The target is an Hpt domain-containing protein from Defluviimonas, possibly a single domain of it: MSDERIDKSALKRLIAVIGGAFEDFEELRDDYVSGAPDLVEALRTSGAEADWSAMRIAAHTLKSNARDFGATRLAQLCERLEHQCRDGSVDAPQQKIDEIAAEERASREALISVSANDVTGD

The starting antibody Fv, numbered sequentially along each chain: VH: QVQLVESGPALVKPTQTLTLTCSFSGFPLDAPGRGVSWIRQPPGKALEWLALIDWKDDKSYSSSLKTRLTISKDTSKSQVVLTMTNMDPVDTATYYCARAFVRLFDPSFYLNLWGRGTLVTVSS VL: QPVLTQPPSASGTPGQRVTISCSGSSSNMDRYIISWYQQVPGTAPKLLIYGNNKRGSGVPDRFSGSKSATSASLAISGLQSEDEADYYCAATDTSLGLTLVFGGGTKLTVL

All structures and binding changes described here are a computational model's predictions, not experimental observations.

The first mutant, VH Phe101Trp, is predicted to impair binding severely. In the reference, at this point the starting design, this CDR-H3 phenylalanine lies against Glu27, Leu28 and Asp31 on a target helix. The mutant cannot be placed reliably, so its contacts are unknown, but the larger indole may not fit the space.

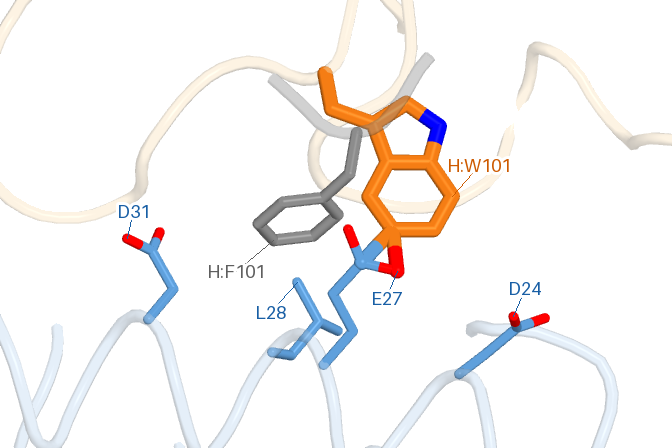
VH Phe101Trp beside target Asp24, Glu27, Leu28 and Asp31, with the old side chain gray, the new one orange and the target's residues blue. These views use one predicted model apiece and draw its polar contacts as dashes; the discussion ignores those that don't recur across predictions.

With VH Ala31Ser and VH Phe105Ile together, predicted affinity falls. Ala31 in CDR-H1 touches target Ile18, while Phe105 in CDR-H3 spreads across target Asp31, Tyr32, Gly35, Leu39 and Asn65. The model settles on no dependable complex, and this pair alone cannot show which mutation is responsible.

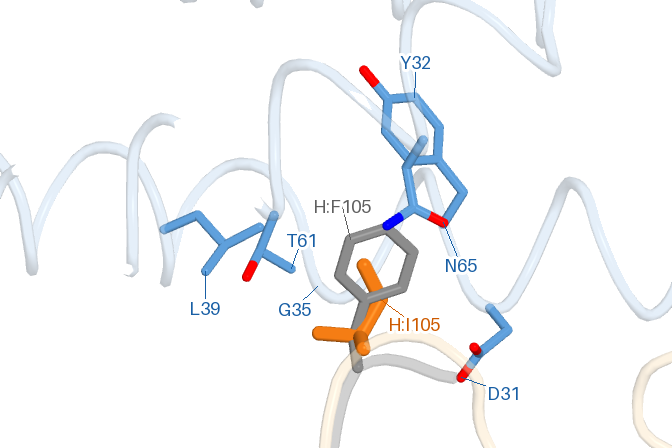
VH Phe105Ile, one of the two mutations, with target Asp31, Tyr32, Gly35, Leu39, Thr61 and Asn65.

VH Phe105Ile by itself is also computed to be unfavorable, again with an uncertain binding mode. It is therefore enough to explain the previous loss. Isoleucine is hydrophobic too, but its shorter, branched side chain probably cannot cover the surface that a flat ring does.

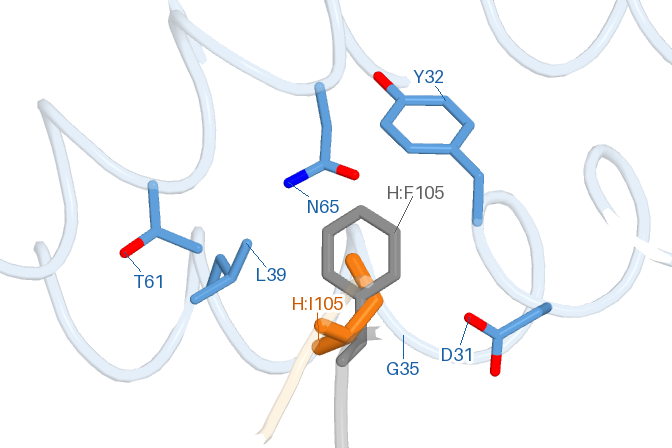
VH Phe105Ile as a single mutation, with target Asp31, Tyr32, Gly35, Leu39, Thr61 and Asn65.

Combining VH Pro32Leu with VH Asp106Pro makes predicted affinity fall sharply. Pro32 in CDR-H1 only grazes target Val17, Ile18 and Leu28, and Asp106 in CDR-H3 has no persistent partner, so lost contacts explain little. Removing one proline and adding another could distort either loop, but the mutant has no trustworthy structure and the two effects cannot be separated.

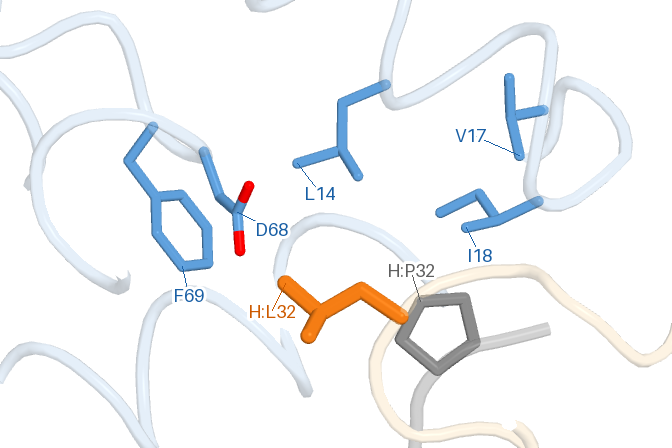
VH Pro32Leu near target Leu14, Val17, Ile18, Asp68 and Phe69.

VL Lys54His is predicted to impair binding. The CDR-L2 lysine just brushes target Asp30 and Ser34, and the histidine mutant's placement is uncertain. Losing a positive charge near Asp30 might matter in this setting, though so faint a contact is weak evidence.

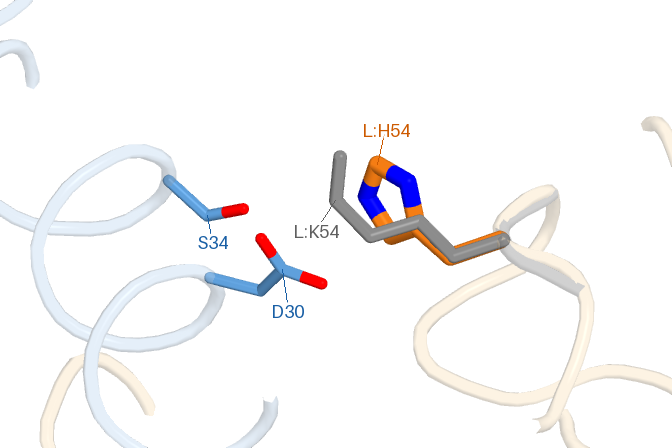
VL Lys54His, laid onto the reference's pose, near target Asp30 and Ser34.

VH Arg34Ser is computed to be strongly unfavorable. This CDR-H1 arginine rests against target Asp24 and forms a salt bridge with Glu27. No reliable complex emerges for the mutant, but serine has neither the charge nor the reach to pair with these acids in the same way.

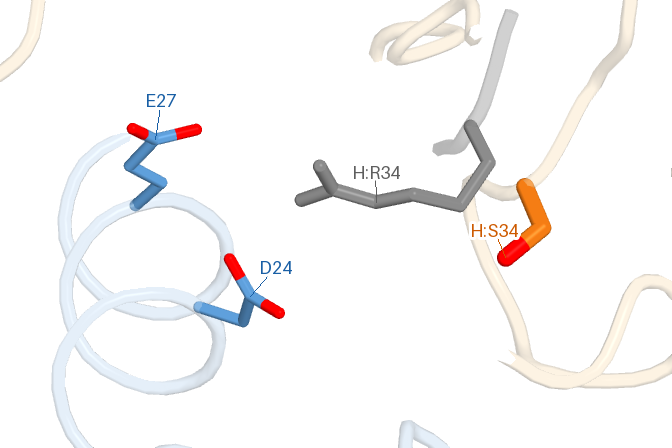
VH Arg34Ser with target Asp24 and Glu27.

VL Met29Phe leaves predicted affinity essentially unchanged. Neither side chain at this CDR-L1 position keeps contact with the target, so the ring has no evident surface to work on. The mutation is not kept.

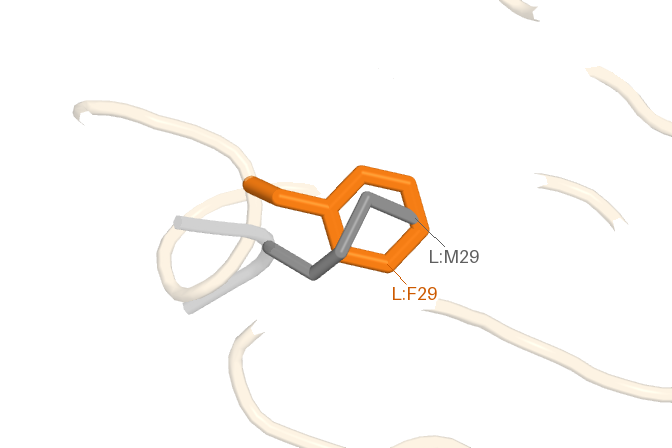
VL Met29Phe, with the old binder laid onto the new pose and no target residue close enough to draw.

For VH Arg99Ala, predicted affinity falls. Arg99, at the base of CDR-H3, makes a salt bridge to target Asp24 that alanine cannot form. The mutant's pose is unresolved, but together with the VH Arg34 result it suggests that this acidic patch favors positive partners.

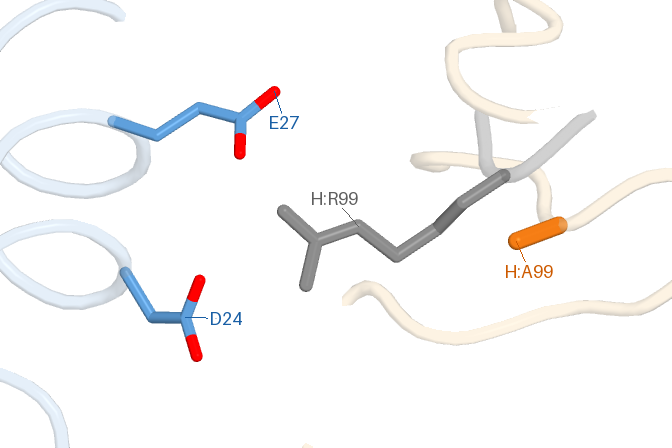
VH Arg99Ala with target Asp24 and Glu27.

The double mutant VH Phe101Ile and VH Phe105Trp is predicted to impair binding greatly. It replaces the ring over target Glu27, Leu28 and Asp31 with a smaller group, and the ring over Tyr32, Gly35 and Leu39 with a larger one. Either could spoil the fit, and no credible complex is available to tell them apart. The starting design remains the reference.

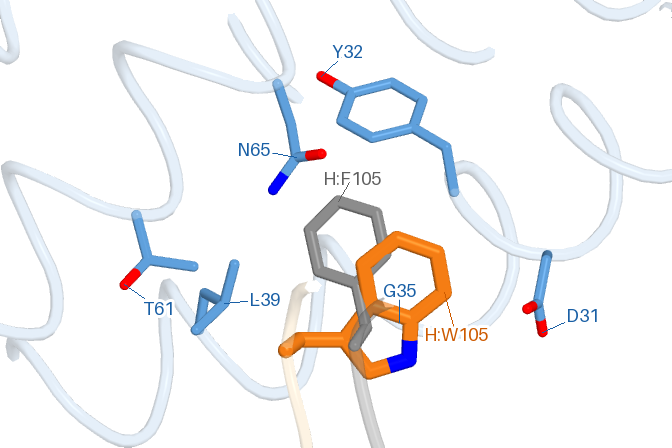
VH Phe105Trp, one of the two mutations, with target Asp31, Tyr32, Gly35, Leu39, Thr61 and Asn65.

VH Asp106Tyr is computed to be strongly favorable. Where the aspartate had no lasting contact, the tyrosine lies on target Gly35 and hydrogen-bonds to Asp38. Glycine leaves an open patch on a helix that suits a flat ring, and removing a negative charge near an acidic surface may also help. The neighbors adjust: VH Leu104 gains target Tyr32, and VH Phe105 trades Asp31 for Thr61. This mutant becomes the reference.

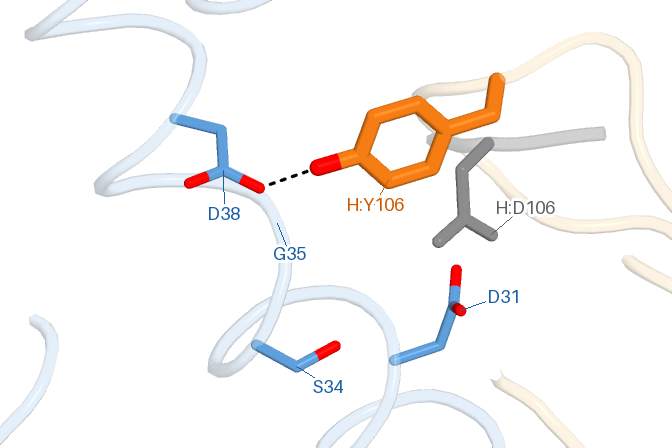
VH Asp106Tyr with target Asp31, Ser34, Gly35 and Asp38.

With VH Pro107Asn, predicted affinity rises. Neither residue holds a contact with the target, so contacts do not explain the gain. Releasing the proline's backbone constraint may let the adjacent CDR-H3 residues sit more comfortably. The mutation joins Tyr106 in the reference.

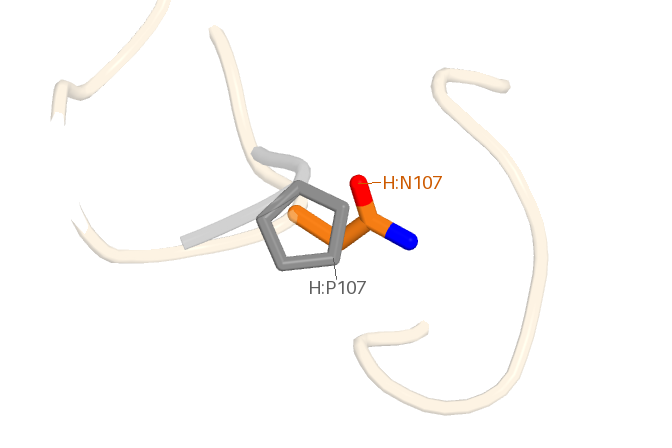
VH Pro107Asn, with no target residue close enough to draw.

VL Ser57Tyr is computed to be about neutral. The CDR-L2 serine hydrogen-bonds to target Glu23, whereas the tyrosine leans against that residue instead. One interaction seems to offset the other, and the serine stays.

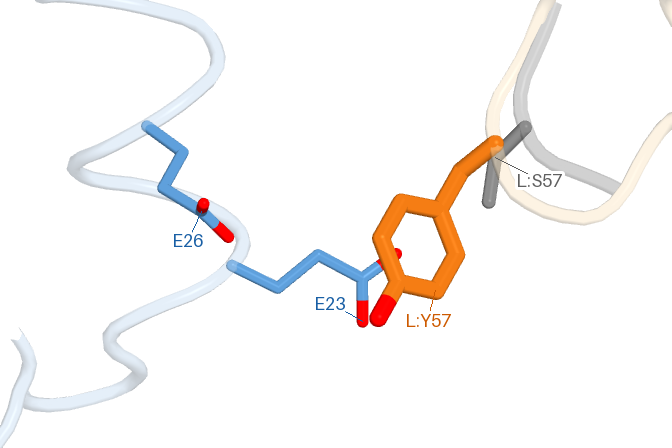
VL Ser57Tyr with target Glu23 and Glu26.

VH Tyr106Ser makes predicted affinity fall steeply. Serine loses the contacts with target Gly35 and Asp38 and only skims Asp31. VH Leu104 and Phe105 revert to their earlier contacts, VH Pro32 leaves target Leu28, and VL Lys54 now rests on Asp30. Because serine also lacks a negative charge, the earlier gain probably depends on the tyrosine's ring and reach, beyond simply removing the aspartate. Tyr106 is retained.

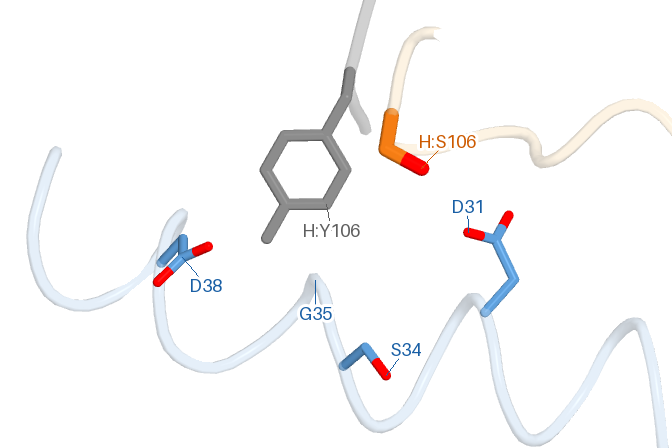
VH Tyr106Ser with target Asp31, Ser34, Gly35 and Asp38.

Together, VH Gly33Arg and VL Lys54His are predicted to improve binding. Arg33 in CDR-H1 makes only glancing contact with target Leu28, where glycine had no steady contact, while His54 sits against Ser34, which lysine merely brushed. VH Arg103 gains a hydrogen bond to Ser34, VH Leu104 adds packing on Asp31, and VH Pro32 shifts from Leu28 to Val17. VL Ser57 loses its bond to Glu23.

Lys54His was unfavorable alone in the starting design, so either Arg33 outweighs it or the altered background suits it better. Arg33 could help by adding positive charge near an acidic target, but it is not tested alone and neither mutation can take the credit. Both enter the reference.

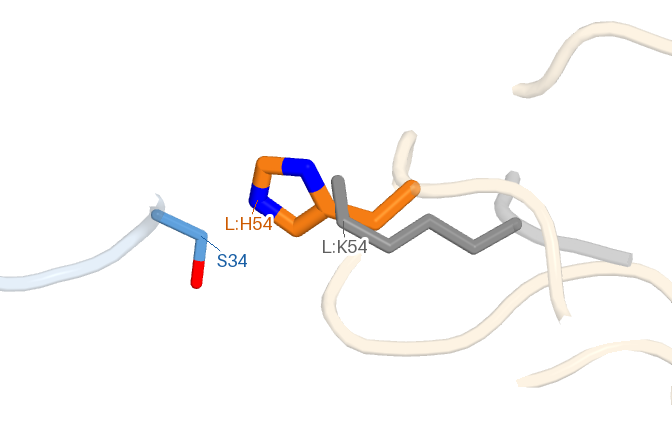
VL Lys54His, one of the two mutations, beside target Ser34.

VH Phe105Tyr is computed to be highly unfavorable. The tyrosine keeps contact with target Tyr32, Gly35, Leu39, Thr61 and Asn65, and even adds a hydrogen bond to the Tyr32 backbone. However, it loses Ala36, while VH Arg103 no longer packs on Asp31 and VH Tyr106 comes off Gly35. The site appears too snug for an added hydroxyl, which may displace the loop at a cost the new bond cannot repay.

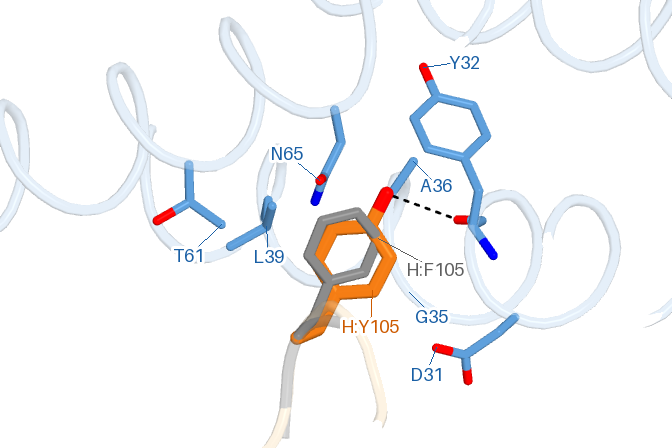
VH Phe105Tyr with target Asp31, Tyr32, Gly35, Ala36, Leu39, Thr61 and Asn65.

With VH Leu104His, predicted affinity falls. The CDR-H3 leucine packs against target Leu28, Asp31 and Tyr32 and makes a backbone hydrogen bond to Asp31. Histidine keeps that bond and the Leu28 and Tyr32 contacts, swaps Asp31 packing for a further hydrogen bond, and reaches Asn65 and Phe69. Yet both VH Arg103 and VL His54 lose target Ser34. That loss, and the cost of burying a polar ring among largely hydrophobic neighbors, may outweigh the added contacts. The reference is unchanged.

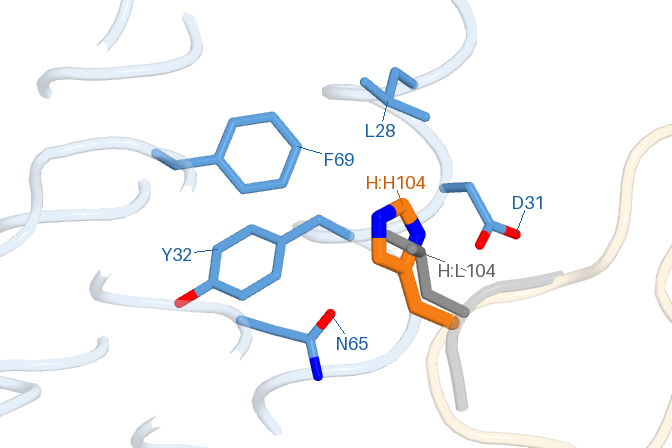
VH Leu104His with target Leu28, Asp31, Tyr32, Asn65 and Phe69.

The best design carries VH Gly33Arg, Asp106Tyr and Pro107Asn with VL Lys54His. It is predicted to bind far better than the starting design, and its interface is modelled with confidence.

Its sequence is: VH: QVQLVESGPALVKPTQTLTLTCSFSGFPLDAPRRGVSWIRQPPGKALEWLALIDWKDDKSYSSSLKTRLTISKDTSKSQVVLTMTNMDPVDTATYYCARAFVRLFYNSFYLNLWGRGTLVTVSS VL: QPVLTQPPSASGTPGQRVTISCSGSSSNMDRYIISWYQQVPGTAPKLLIYGNNHRGSGVPDRFSGSKSATSASLAISGLQSEDEADYYCAATDTSLGLTLVFGGGTKLTVL

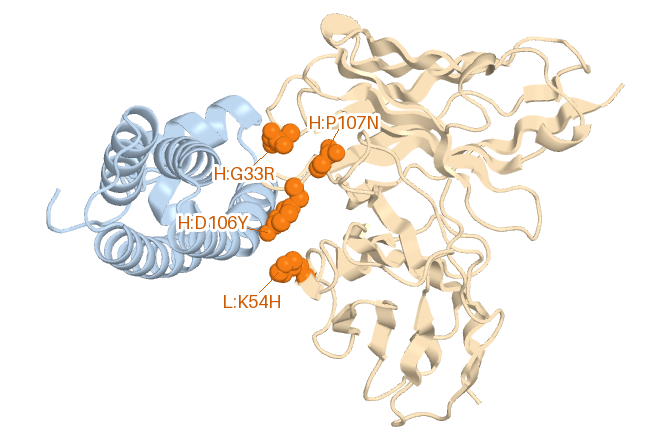
The whole final complex, with the target pale blue, the binder pale orange and the side chains that differ from the start as orange spheres.

The predictions favor a binder that combines positive charge with closely fitted hydrophobic side chains, mostly from VH. Arginines at VH 34 and 99 pair with the target's Asp24 and Glu27 patch, and shortening either is unfavorable. VH Arg103 pairs with Asp31 and bonds to Ser34, VH Tyr110 and Asn112 bond to Glu27, and VH Pro28 and Ala31 cover Ile18, although none of these is tested individually.

In CDR-H3, the model prefers phenylalanine at 101 over target Leu28, leucine at 104 against Leu28 and Tyr32, and an unsubstituted phenyl ring at 105 among Tyr32, Gly35, Ala36 and Leu39. Position 106 favors tyrosine, which can both cover Gly35 and reach Asp38, and 107 does better with asparagine than proline. VH Arg33 and VL His54 are supported only as a pair, and aromatic residues at VL 29 or 57 bring no clear gain.

The predictions argue against enlarging VH 101, shrinking 105 or 106, and adding polar groups at 104 or 105. At those last two positions, a new hydrogen bond comes with lost neighboring contacts and lower predicted affinity, so preserving the fit of the whole loop appears to matter more.